# Shaping a nanobody against a charged helical surface

How can a binder cover charged side chains without paying too much to strip away their water? The target here, a PCRF domain-containing protein from Pseudomonadota, posed that problem. Its mostly helical site mixed the acids of aspartate and glutamate with basic groups and exposed methionine, leucine and isoleucine.

Target sequence: MSVFMEMLPVVEEQTNHWESIVDEKDALKTEIKRLNAQATQAKMDLHDLAEDLPIGWENILELANRTYAAYRDLTAARARLASFPGG

Starting nanobody: QVQLQESGGGLVQAGGSLRLSCAASGTLPSRRSMGWYRQAPGKERELVAGITRSGYTDYADSVKGRFTISRDNAKNTVYLQMNSLKPEDTAVYYCAVRVRLGGNYLDATQYWGQGTQVTVSS

Folding the sequences together gives this model.
């Protein structure tokens, strides 16, 4: 009886650990999709600004900062995904 | 002021193709970009493809090489050719017009269509 009861928590912890790894990887893939969409939009905005210059020159620095942040975050997330087992 | 009407959605088997159209009407400033977004049940709406005023295009990673965005400026219409469709592409697809007034490139007004359902069966 006690051995059986003691083994249940160990099996549950191993299963929960595996499920946590799978859930974290899936959540990261979902986040990468969001970050990629945001980075793509920032890239498109930067392209529009460059084509319309000198109109909008006052926005160059802030738009560049937004684009930098988007690609920094996307790049970090992709690197983290590459570190997952199997993946 | 801006009205967007999507068409071309439907049910298709995996590996198949669909072509979405979005006609924009109303008063459209010349500095506009157009795009396609999609939203699956329980998910956030995500950018799929965009096309700038000058015709520069870009795509989300998940659709690169399979989807092609194009526009016909004379008709104020944007298209999305979707090839090699997968069940993961199942979503409501929304057309959007992103408008920037004056020299403000930090904020844009985004107008949305009603959406068209795309369902890709296994």

All structures and changes in binding came from a computer model of the interface, and none was measured. Residues are numbered sequentially along each chain, without an antibody numbering scheme. Every change was made in the binder and judged against the parent, the best design up to that point. CDR1, CDR2 and CDR3 are the nanobody's variable loops.

## Trial 1

Once Ser33Lys/Tyr56Ser/Leu106His was adopted, predicted binding became far looser. Ser33 in CDR1 had only grazed the target, but Tyr56 in CDR2 had covered target Lys43, Met44 and His47, and Leu106 in CDR3 had rested against target Asn59, Glu62, Leu63 and Arg66. Disturbing both patches may have been costly, though no reliable pose emerged to show it.

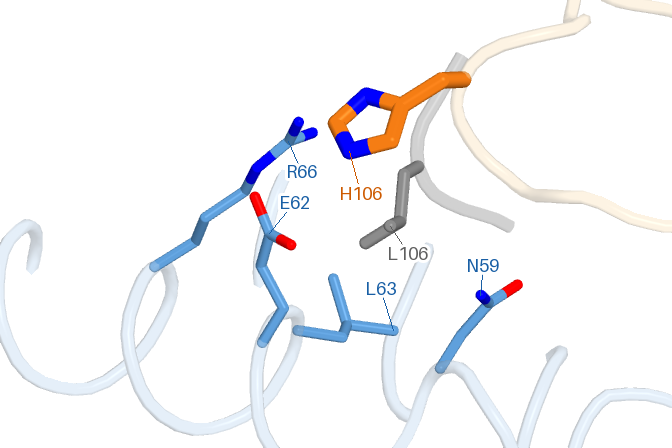
Leu106His laid onto the parent's pose near target Asn59, Glu62, Leu63 and Arg66, with the old side chain gray, the new orange and target residues blue. Each close-up shows one of several predicted models, with close polar atoms joined by dashes; only those that persist from model to model count as bonds in the text.

## Trial 2

Carrying Ser54Leu/Gly102Pro, the modelled complex appeared about as stable as the parent's. In CDR2, leucine replaced serine's hydrogen bond to target Glu51 with packing and a backbone hydrogen bond, perhaps an even exchange. Position 102 in CDR3 made no lasting contact either way.

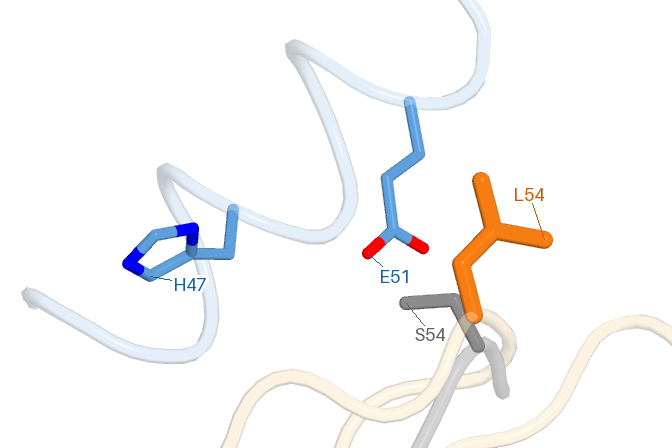
Ser54Leu beside target His47 and Glu51.

## Trial 3

Following Thr52Asn/Asp58Tyr, both in CDR2, predicted binding was about as strong as before. Asn52 kept threonine's contact with target Met44 and added hydrogen bonds to that residue's backbone and to Asp48. Tyr58 traded a salt bridge with target Lys43 for a hydrogen bond to Asn36. Gains and losses may have cancelled.

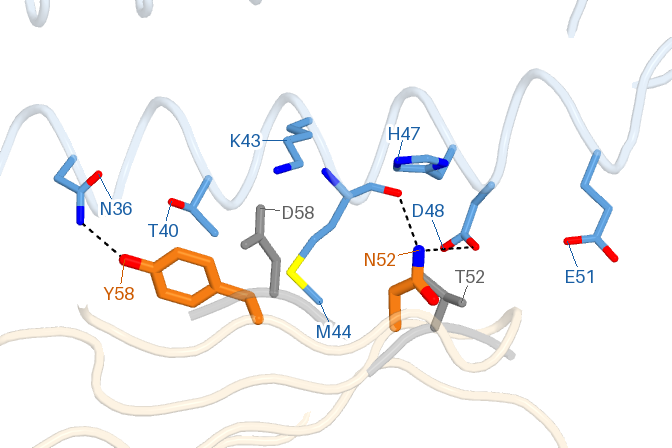
Thr52Asn/Asp58Tyr among target Asn36, Thr40, Lys43, Met44, His47, Asp48 and Glu51.

## Trial 4

Predicted binding with Ser33Tyr/Leu106Ser worsened, and the variant could not be placed reliably. Tyrosine may have crowded the space near target Asp48, or serine may have been too small and polar to replace leucine against target Leu63.

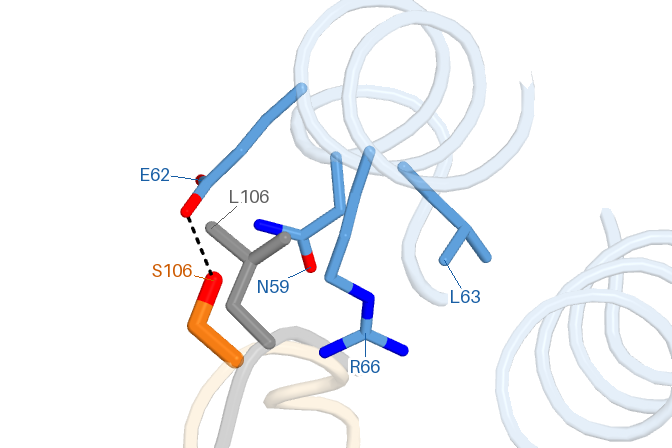
Leu106Ser with target Asn59, Glu62, Leu63 and Arg66.

## Trial 5

With Arg31Ile/Arg53Ser, the modelled association seemed to improve, and this variant became the parent. Position 31 in CDR1 left target Ile55. Position 53 in CDR2 gave up its salt bridge to target Asp52 and hydrogen-bonded to Asp48 through both side chain and backbone. The binder's Arg32 now paired with Asp52, so the loops had plausibly gained bonds to one acid while still satisfying the other.

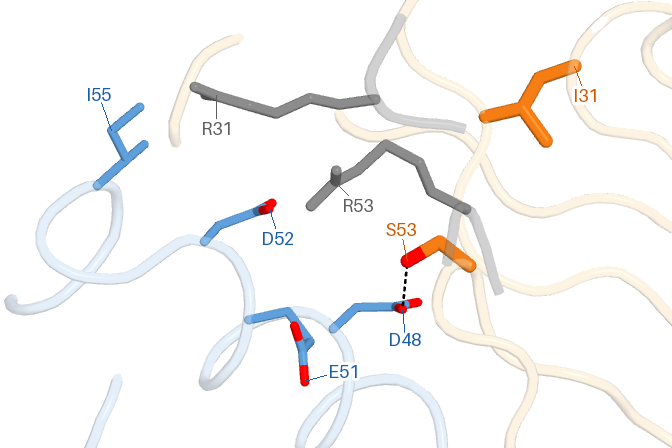
Arg31Ile/Arg53Ser near target Asp48, Glu51, Asp52 and Ile55.

## Trial 6

The Thr57Ala/Asp58Phe/Arg100Tyr variant's predicted affinity probably rose above the parent's, and all three changes were kept. Ala57 in CDR2 made no stable contact. Phe58 surrendered the salt bridge to target Lys43 but covered Lys43, Met44 and His47, partly taking over from the binder's Tyr56. In CDR3, Tyr100 replaced an ion pair with target Asp52 by packing against, and hydrogen-bonding to, Asp45 and Asp48.

Either ring could have helped. Phenylalanine can shelter nonpolar surface, while tyrosine also offers a hydroxyl to the carboxylates it covers.

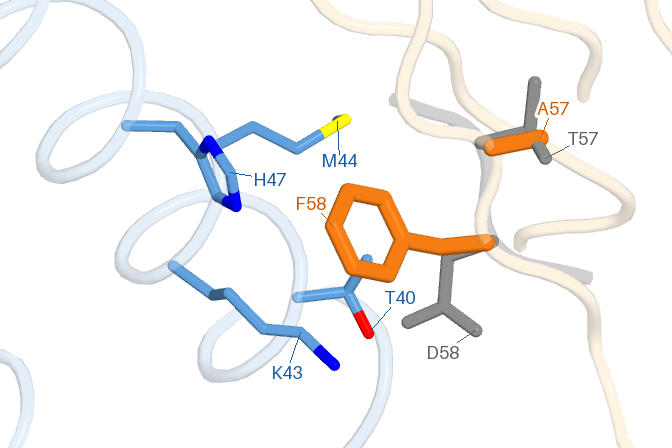
Thr57Ala/Asp58Phe near target Thr40, Lys43, Met44 and His47.

## Trial 7

Once Phe58Trp/Tyr105Gln was introduced, the binder was predicted to hold the target far more loosely, with no dependable pose. Tyr105 in CDR3 had lain across target Asp48, Leu49, Asp52, Ile55, Gly56 and Asn59. Glutamine may have covered that surface poorly, or tryptophan may have been too large for the Met44 patch.

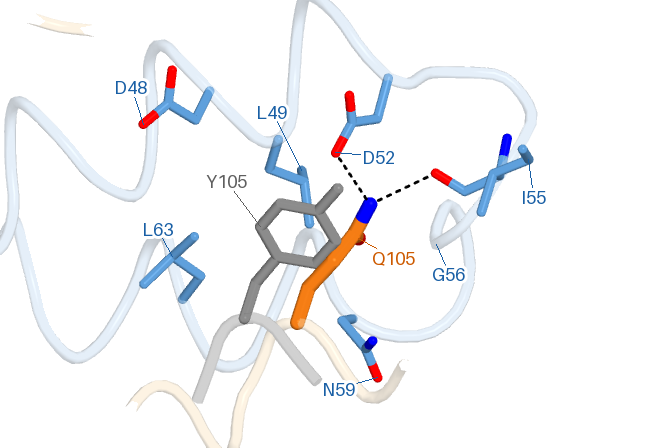
Tyr105Gln with target Asp48, Leu49, Asp52, Ile55, Gly56, Asn59 and Leu63.

## Trial 8

Carrying Ser53Pro/Tyr56Trp/Leu106Ile, the computed complex appeared roughly as stable as the parent's. Proline lost serine's hydrogen bonds to target Asp48, but the binder's Ser33 gained one. Trp56 still lay against target His47, and Ile106 kept most of leucine's contacts, including target Leu63. Similar chemistry at those two positions probably explained their tolerance.

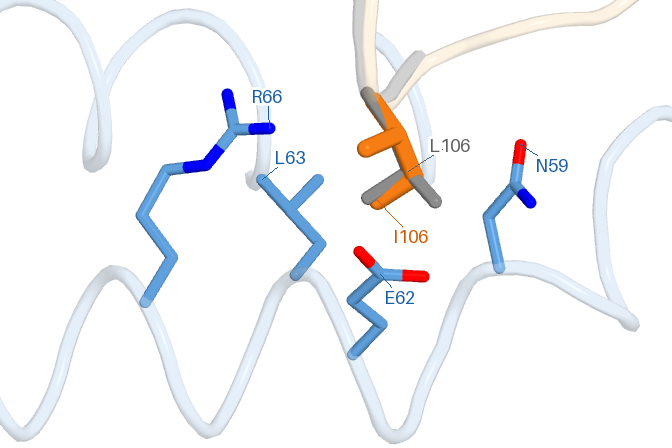
Leu106Ile against target Asn59, Glu62, Leu63 and Arg66.

## Trial 9

Following Ser33Tyr/Leu106Ala, predicted binding was far weaker. Ala106 kept its backbone bond to target Arg66 but packed only against Glu62, losing Leu63. Tyr33 still touched target Met44, yet both it and the binder's Ser53 lost their hydrogen bonds to Asp48. The binder's Arg98 also approached the like charge of target Arg66. Any of these could have contributed.

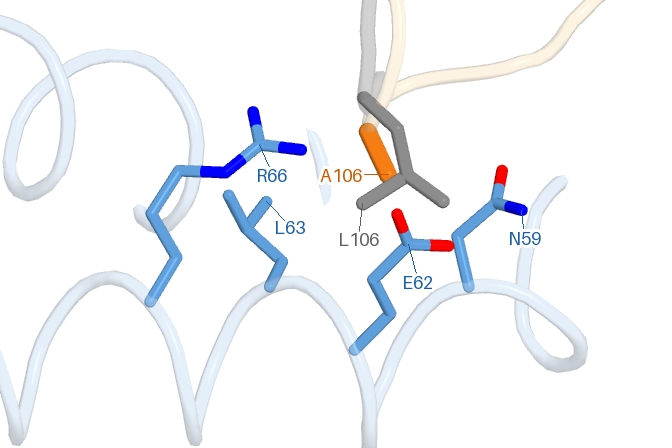
Leu106Ala near target Asn59, Glu62, Leu63 and Arg66.

## Trial 10

Predicted binding with Arg32Asn/Ser53Arg held, and the parent was retained. Asn32 in CDR1 reduced the salt bridge with target Asp52 to a hydrogen bond, while Arg53 left target Asp48 to pair with Asp52. The positive charge had in effect moved between loops.

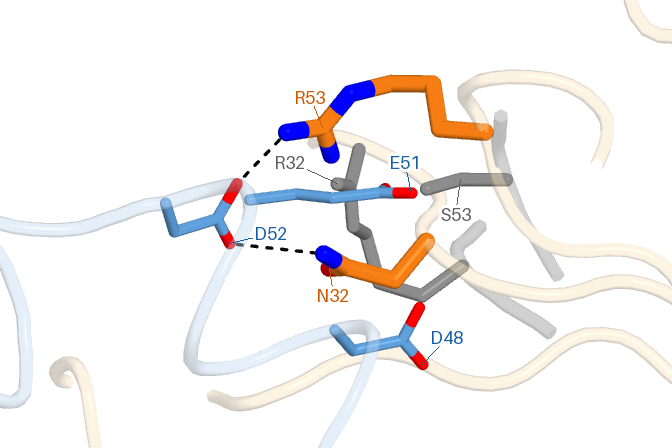
Arg32Asn/Ser53Arg facing target Asp48, Glu51 and Asp52.

## Trial 11

With Arg98Asn/Leu106Phe, the modelled association seemed to deteriorate sharply. Asn98 in CDR3 hydrogen-bonded to target Gln41 but lost arginine's salt bridge to Asp45. Phe106, despite its size, missed target Leu63. Both the lost charge and the altered shape were plausible causes.

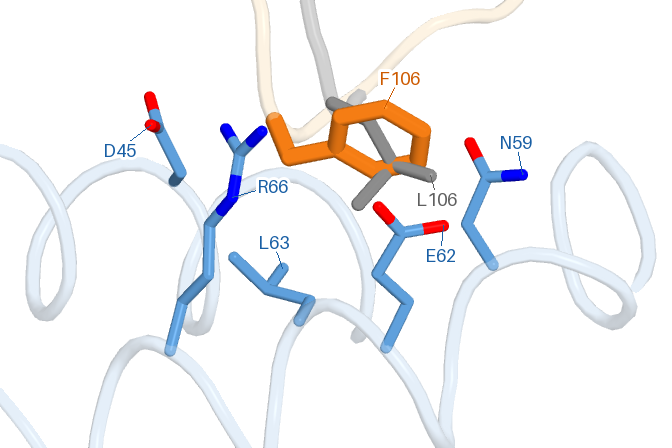
Leu106Phe with target Asp45, Asn59, Glu62, Leu63 and Arg66.

## Trial 12

The Arg32Asn/Tyr56Ser variant's predicted affinity probably exceeded the parent's, and it became the new parent. Asn32 gave up the salt bridge to target Asp52, and Ser56 only brushed target His47. However, the binder's Ile31 now settled against target Asp48, Glu51 and Asp52, so the smaller side chains may have let the loops fit differently. Tyr56Ser had also appeared in trial 1, but with other companions and before Phe58 covered target Met44.

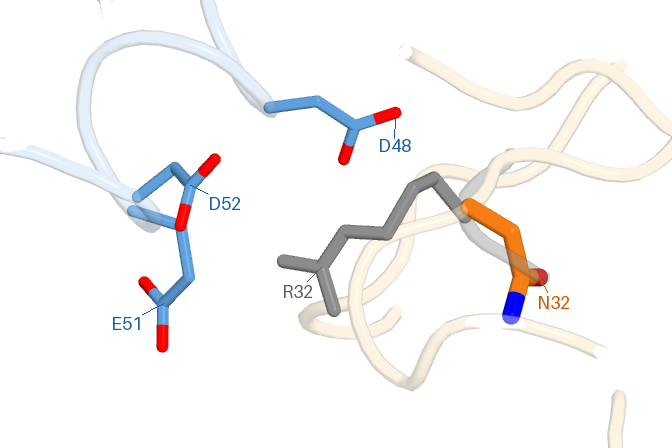
Arg32Asn near target Asp48, Glu51 and Asp52.

## Trial 13

Once Arg98Leu/Tyr105Arg was adopted, predicted binding loosened greatly and the pose became uncertain. Leucine could not reproduce the salt bridge to target Asp45, and arginine may have been a poor substitute for a ring against target Leu49.

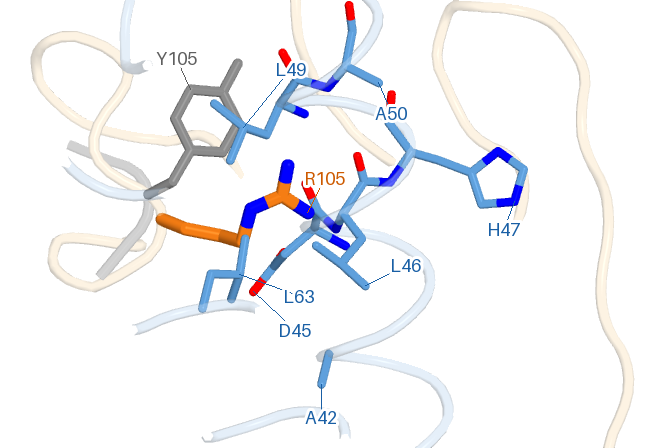
Tyr105Arg laid onto the parent's pose near target Ala42, Asp45, Leu46, His47, Leu49, Ala50 and Leu63.

## Trial 14

Carrying Gly103Ser/Asn104Met, both in CDR3, the modelled complex appeared about as stable as the parent's. Ser103 added a hydrogen bond to target Asp52, which was evidently not enough to advance the design. Met104, like asparagine, scarcely reached target Asn59.

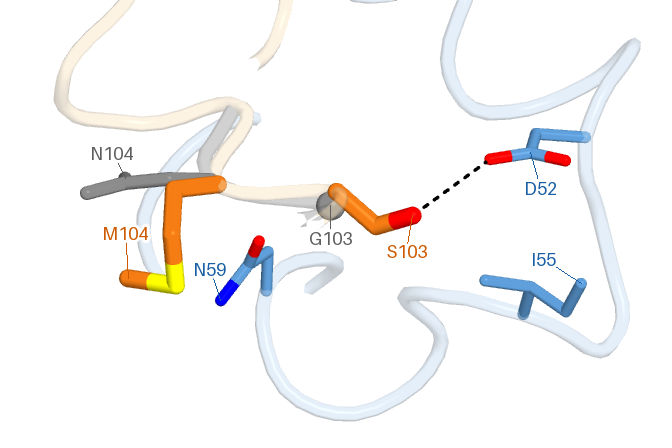
Gly103Ser/Asn104Met beside target Asp52, Ile55 and Asn59.

## Trial 15

Following Asn32Asp/Ser53Gly/Tyr105Phe, the binder was predicted to bind more weakly. Gly53 retained only the backbone bond to target Asp48. Phe105 kept much of tyrosine's packing but lost its hydrogen bonds to target Asp52 and the Asp48 backbone. Removing two hydroxyls while adding a negative charge nearby probably suited these acids poorly.

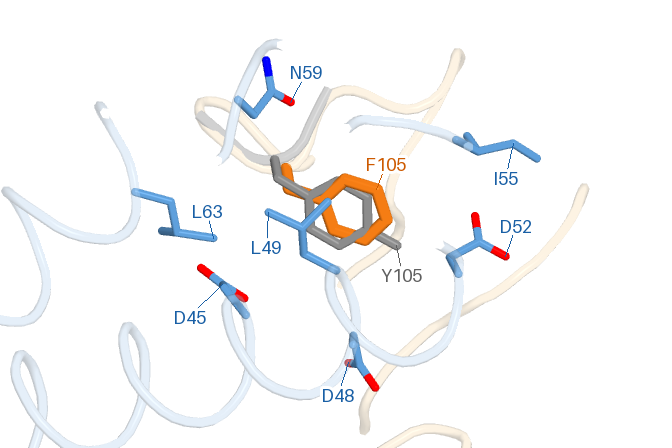
Tyr105Phe among target Asp45, Asp48, Leu49, Asp52, Ile55, Asn59 and Leu63.

## Trial 16

Predicted binding with Ile31Phe/Thr52Asn worsened. Phe31 left target Asp48, Glu51 and Asp52 for Ile55, and Asn52 lost threonine's packing against target Met44 and His47. Asn52 had kept its Met44 contact in trial 3, so its fit apparently depended on its neighbours.

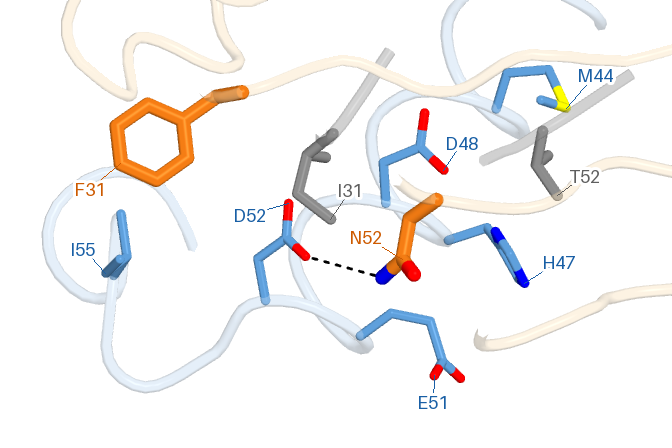
Ile31Phe/Thr52Asn with target Met44, His47, Asp48, Glu51, Asp52 and Ile55.

## Trial 17

With Gly103Arg/Thr109Ile, the computed association seemed to improve, and both changes were carried forward. Where glycine had hardly made contact, Arg103 formed a salt bridge with target Asp52 and lay against Ile55. Position 109 in CDR3 had no persistent contact before or after. Arginine's charged tip and long hydrocarbon stem offered the likelier explanation, although it was not tested alone.

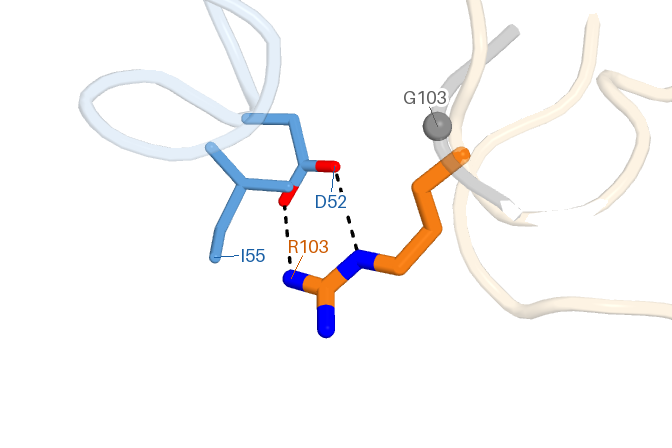
Gly103Arg beside target Asp52 and Ile55.

## Trial 18

The Asn32Ser/Tyr105Phe variant's predicted affinity probably sank far below the parent's. Position 32 remained marginal to the interface. Phe105 again covered target Asp52 without hydrogen-bonding to it, perhaps leaving the acid shielded from water with too little compensation. The binder's Ser33 also lost its bond to target Asp48, and its Arg98 neared target Arg66.

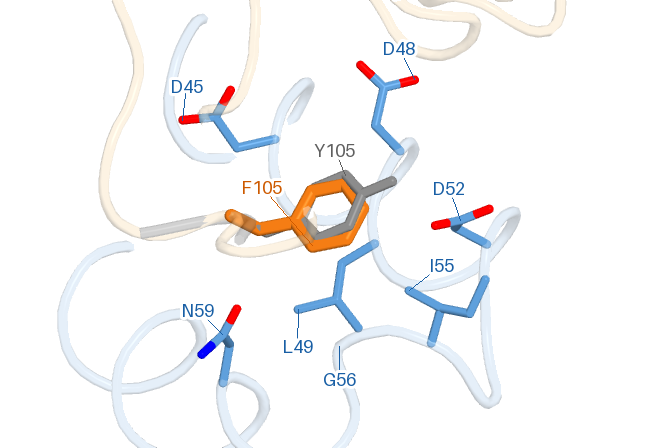
Tyr105Phe against target Asp45, Asp48, Leu49, Asp52, Ile55, Gly56 and Asn59.

## Trial 19

Once Ser33Asn/Tyr105Val was introduced, predicted binding stayed about the same, and the parent stood. Val105 withdrew from the target's acids and packed against Leu49 and Leu63. Asn33 kept a hydrogen bond to target Asp48, added one to Gln41 and touched Met44. Tyrosine was therefore replaceable in this setting, perhaps because valine avoided covering the acids or because Asn33 compensated.

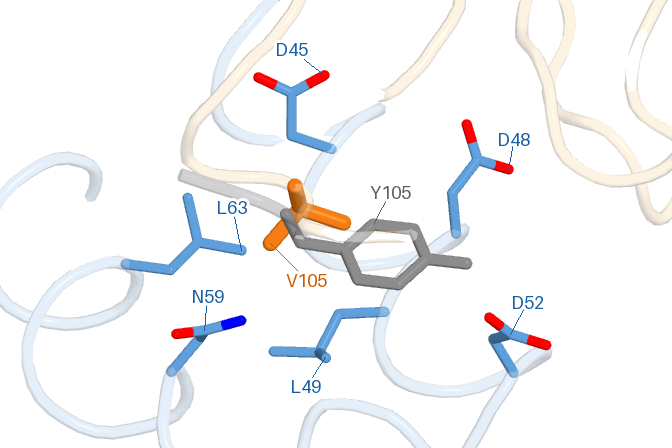
Tyr105Val near target Asp45, Asp48, Leu49, Asp52, Asn59 and Leu63.

## What the target asks of a binder

The best design came from trial 17 and was predicted to bind far better than the start, with a confidently modelled interface. It carried Arg31Ile/Arg32Asn/Arg53Ser/Tyr56Ser/Thr57Ala/Asp58Phe/Arg100Tyr/Gly103Arg/Thr109Ile.

Final sequence: QVQLQESGGGLVQAGGSLRLSCAASGTLPSINSMGWYRQAPGKERELVAGITSSGSAFYADSVKGRFTISRDNAKNTVYLQMNSLKPEDTAVYYCAVRVYLGRNYLDAIQYWGQGTQVTVSS

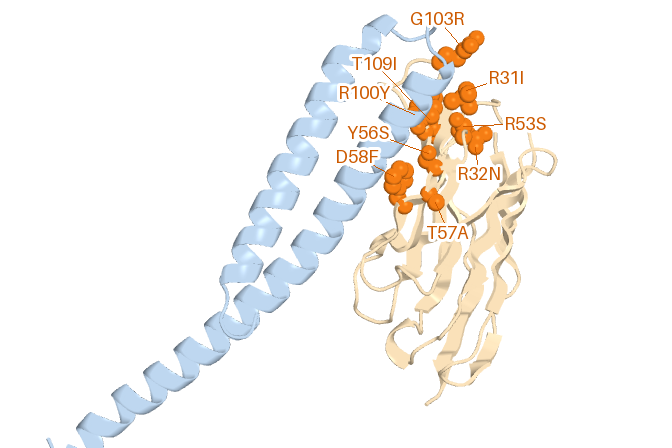
The final complex, with the target pale blue, the binder pale orange and side chains that differ from the start as orange spheres.

The predictions favored well-placed partners for the target's acids over sheer positive charge. The binder's Arg98 paired with Asp45 and its Arg103 with Asp52, while the hydroxyls of its Ser33, Ser53, Tyr100 and Tyr105 bonded to the cluster of Asp45, Asp48 and Asp52. At the edge, framework Glu46 and Asp61 paired with target Lys33 and Arg78.

They also favored closely fitted packing: binder Thr52 and Phe58 over target Met44 and His47, Ile31 along the acidic stretch, and leucine or isoleucine at 106 against target Leu63. Position 105 accepted tyrosine or, alongside Asn33, valine.

The predictions argued against removing Arg98, placing tyrosine or lysine at 33, using phenylalanine, glutamine or arginine at 105, and putting small, polar or aromatic residues at 106. Because changes always came in groups, these preferences remained inferences from combinations.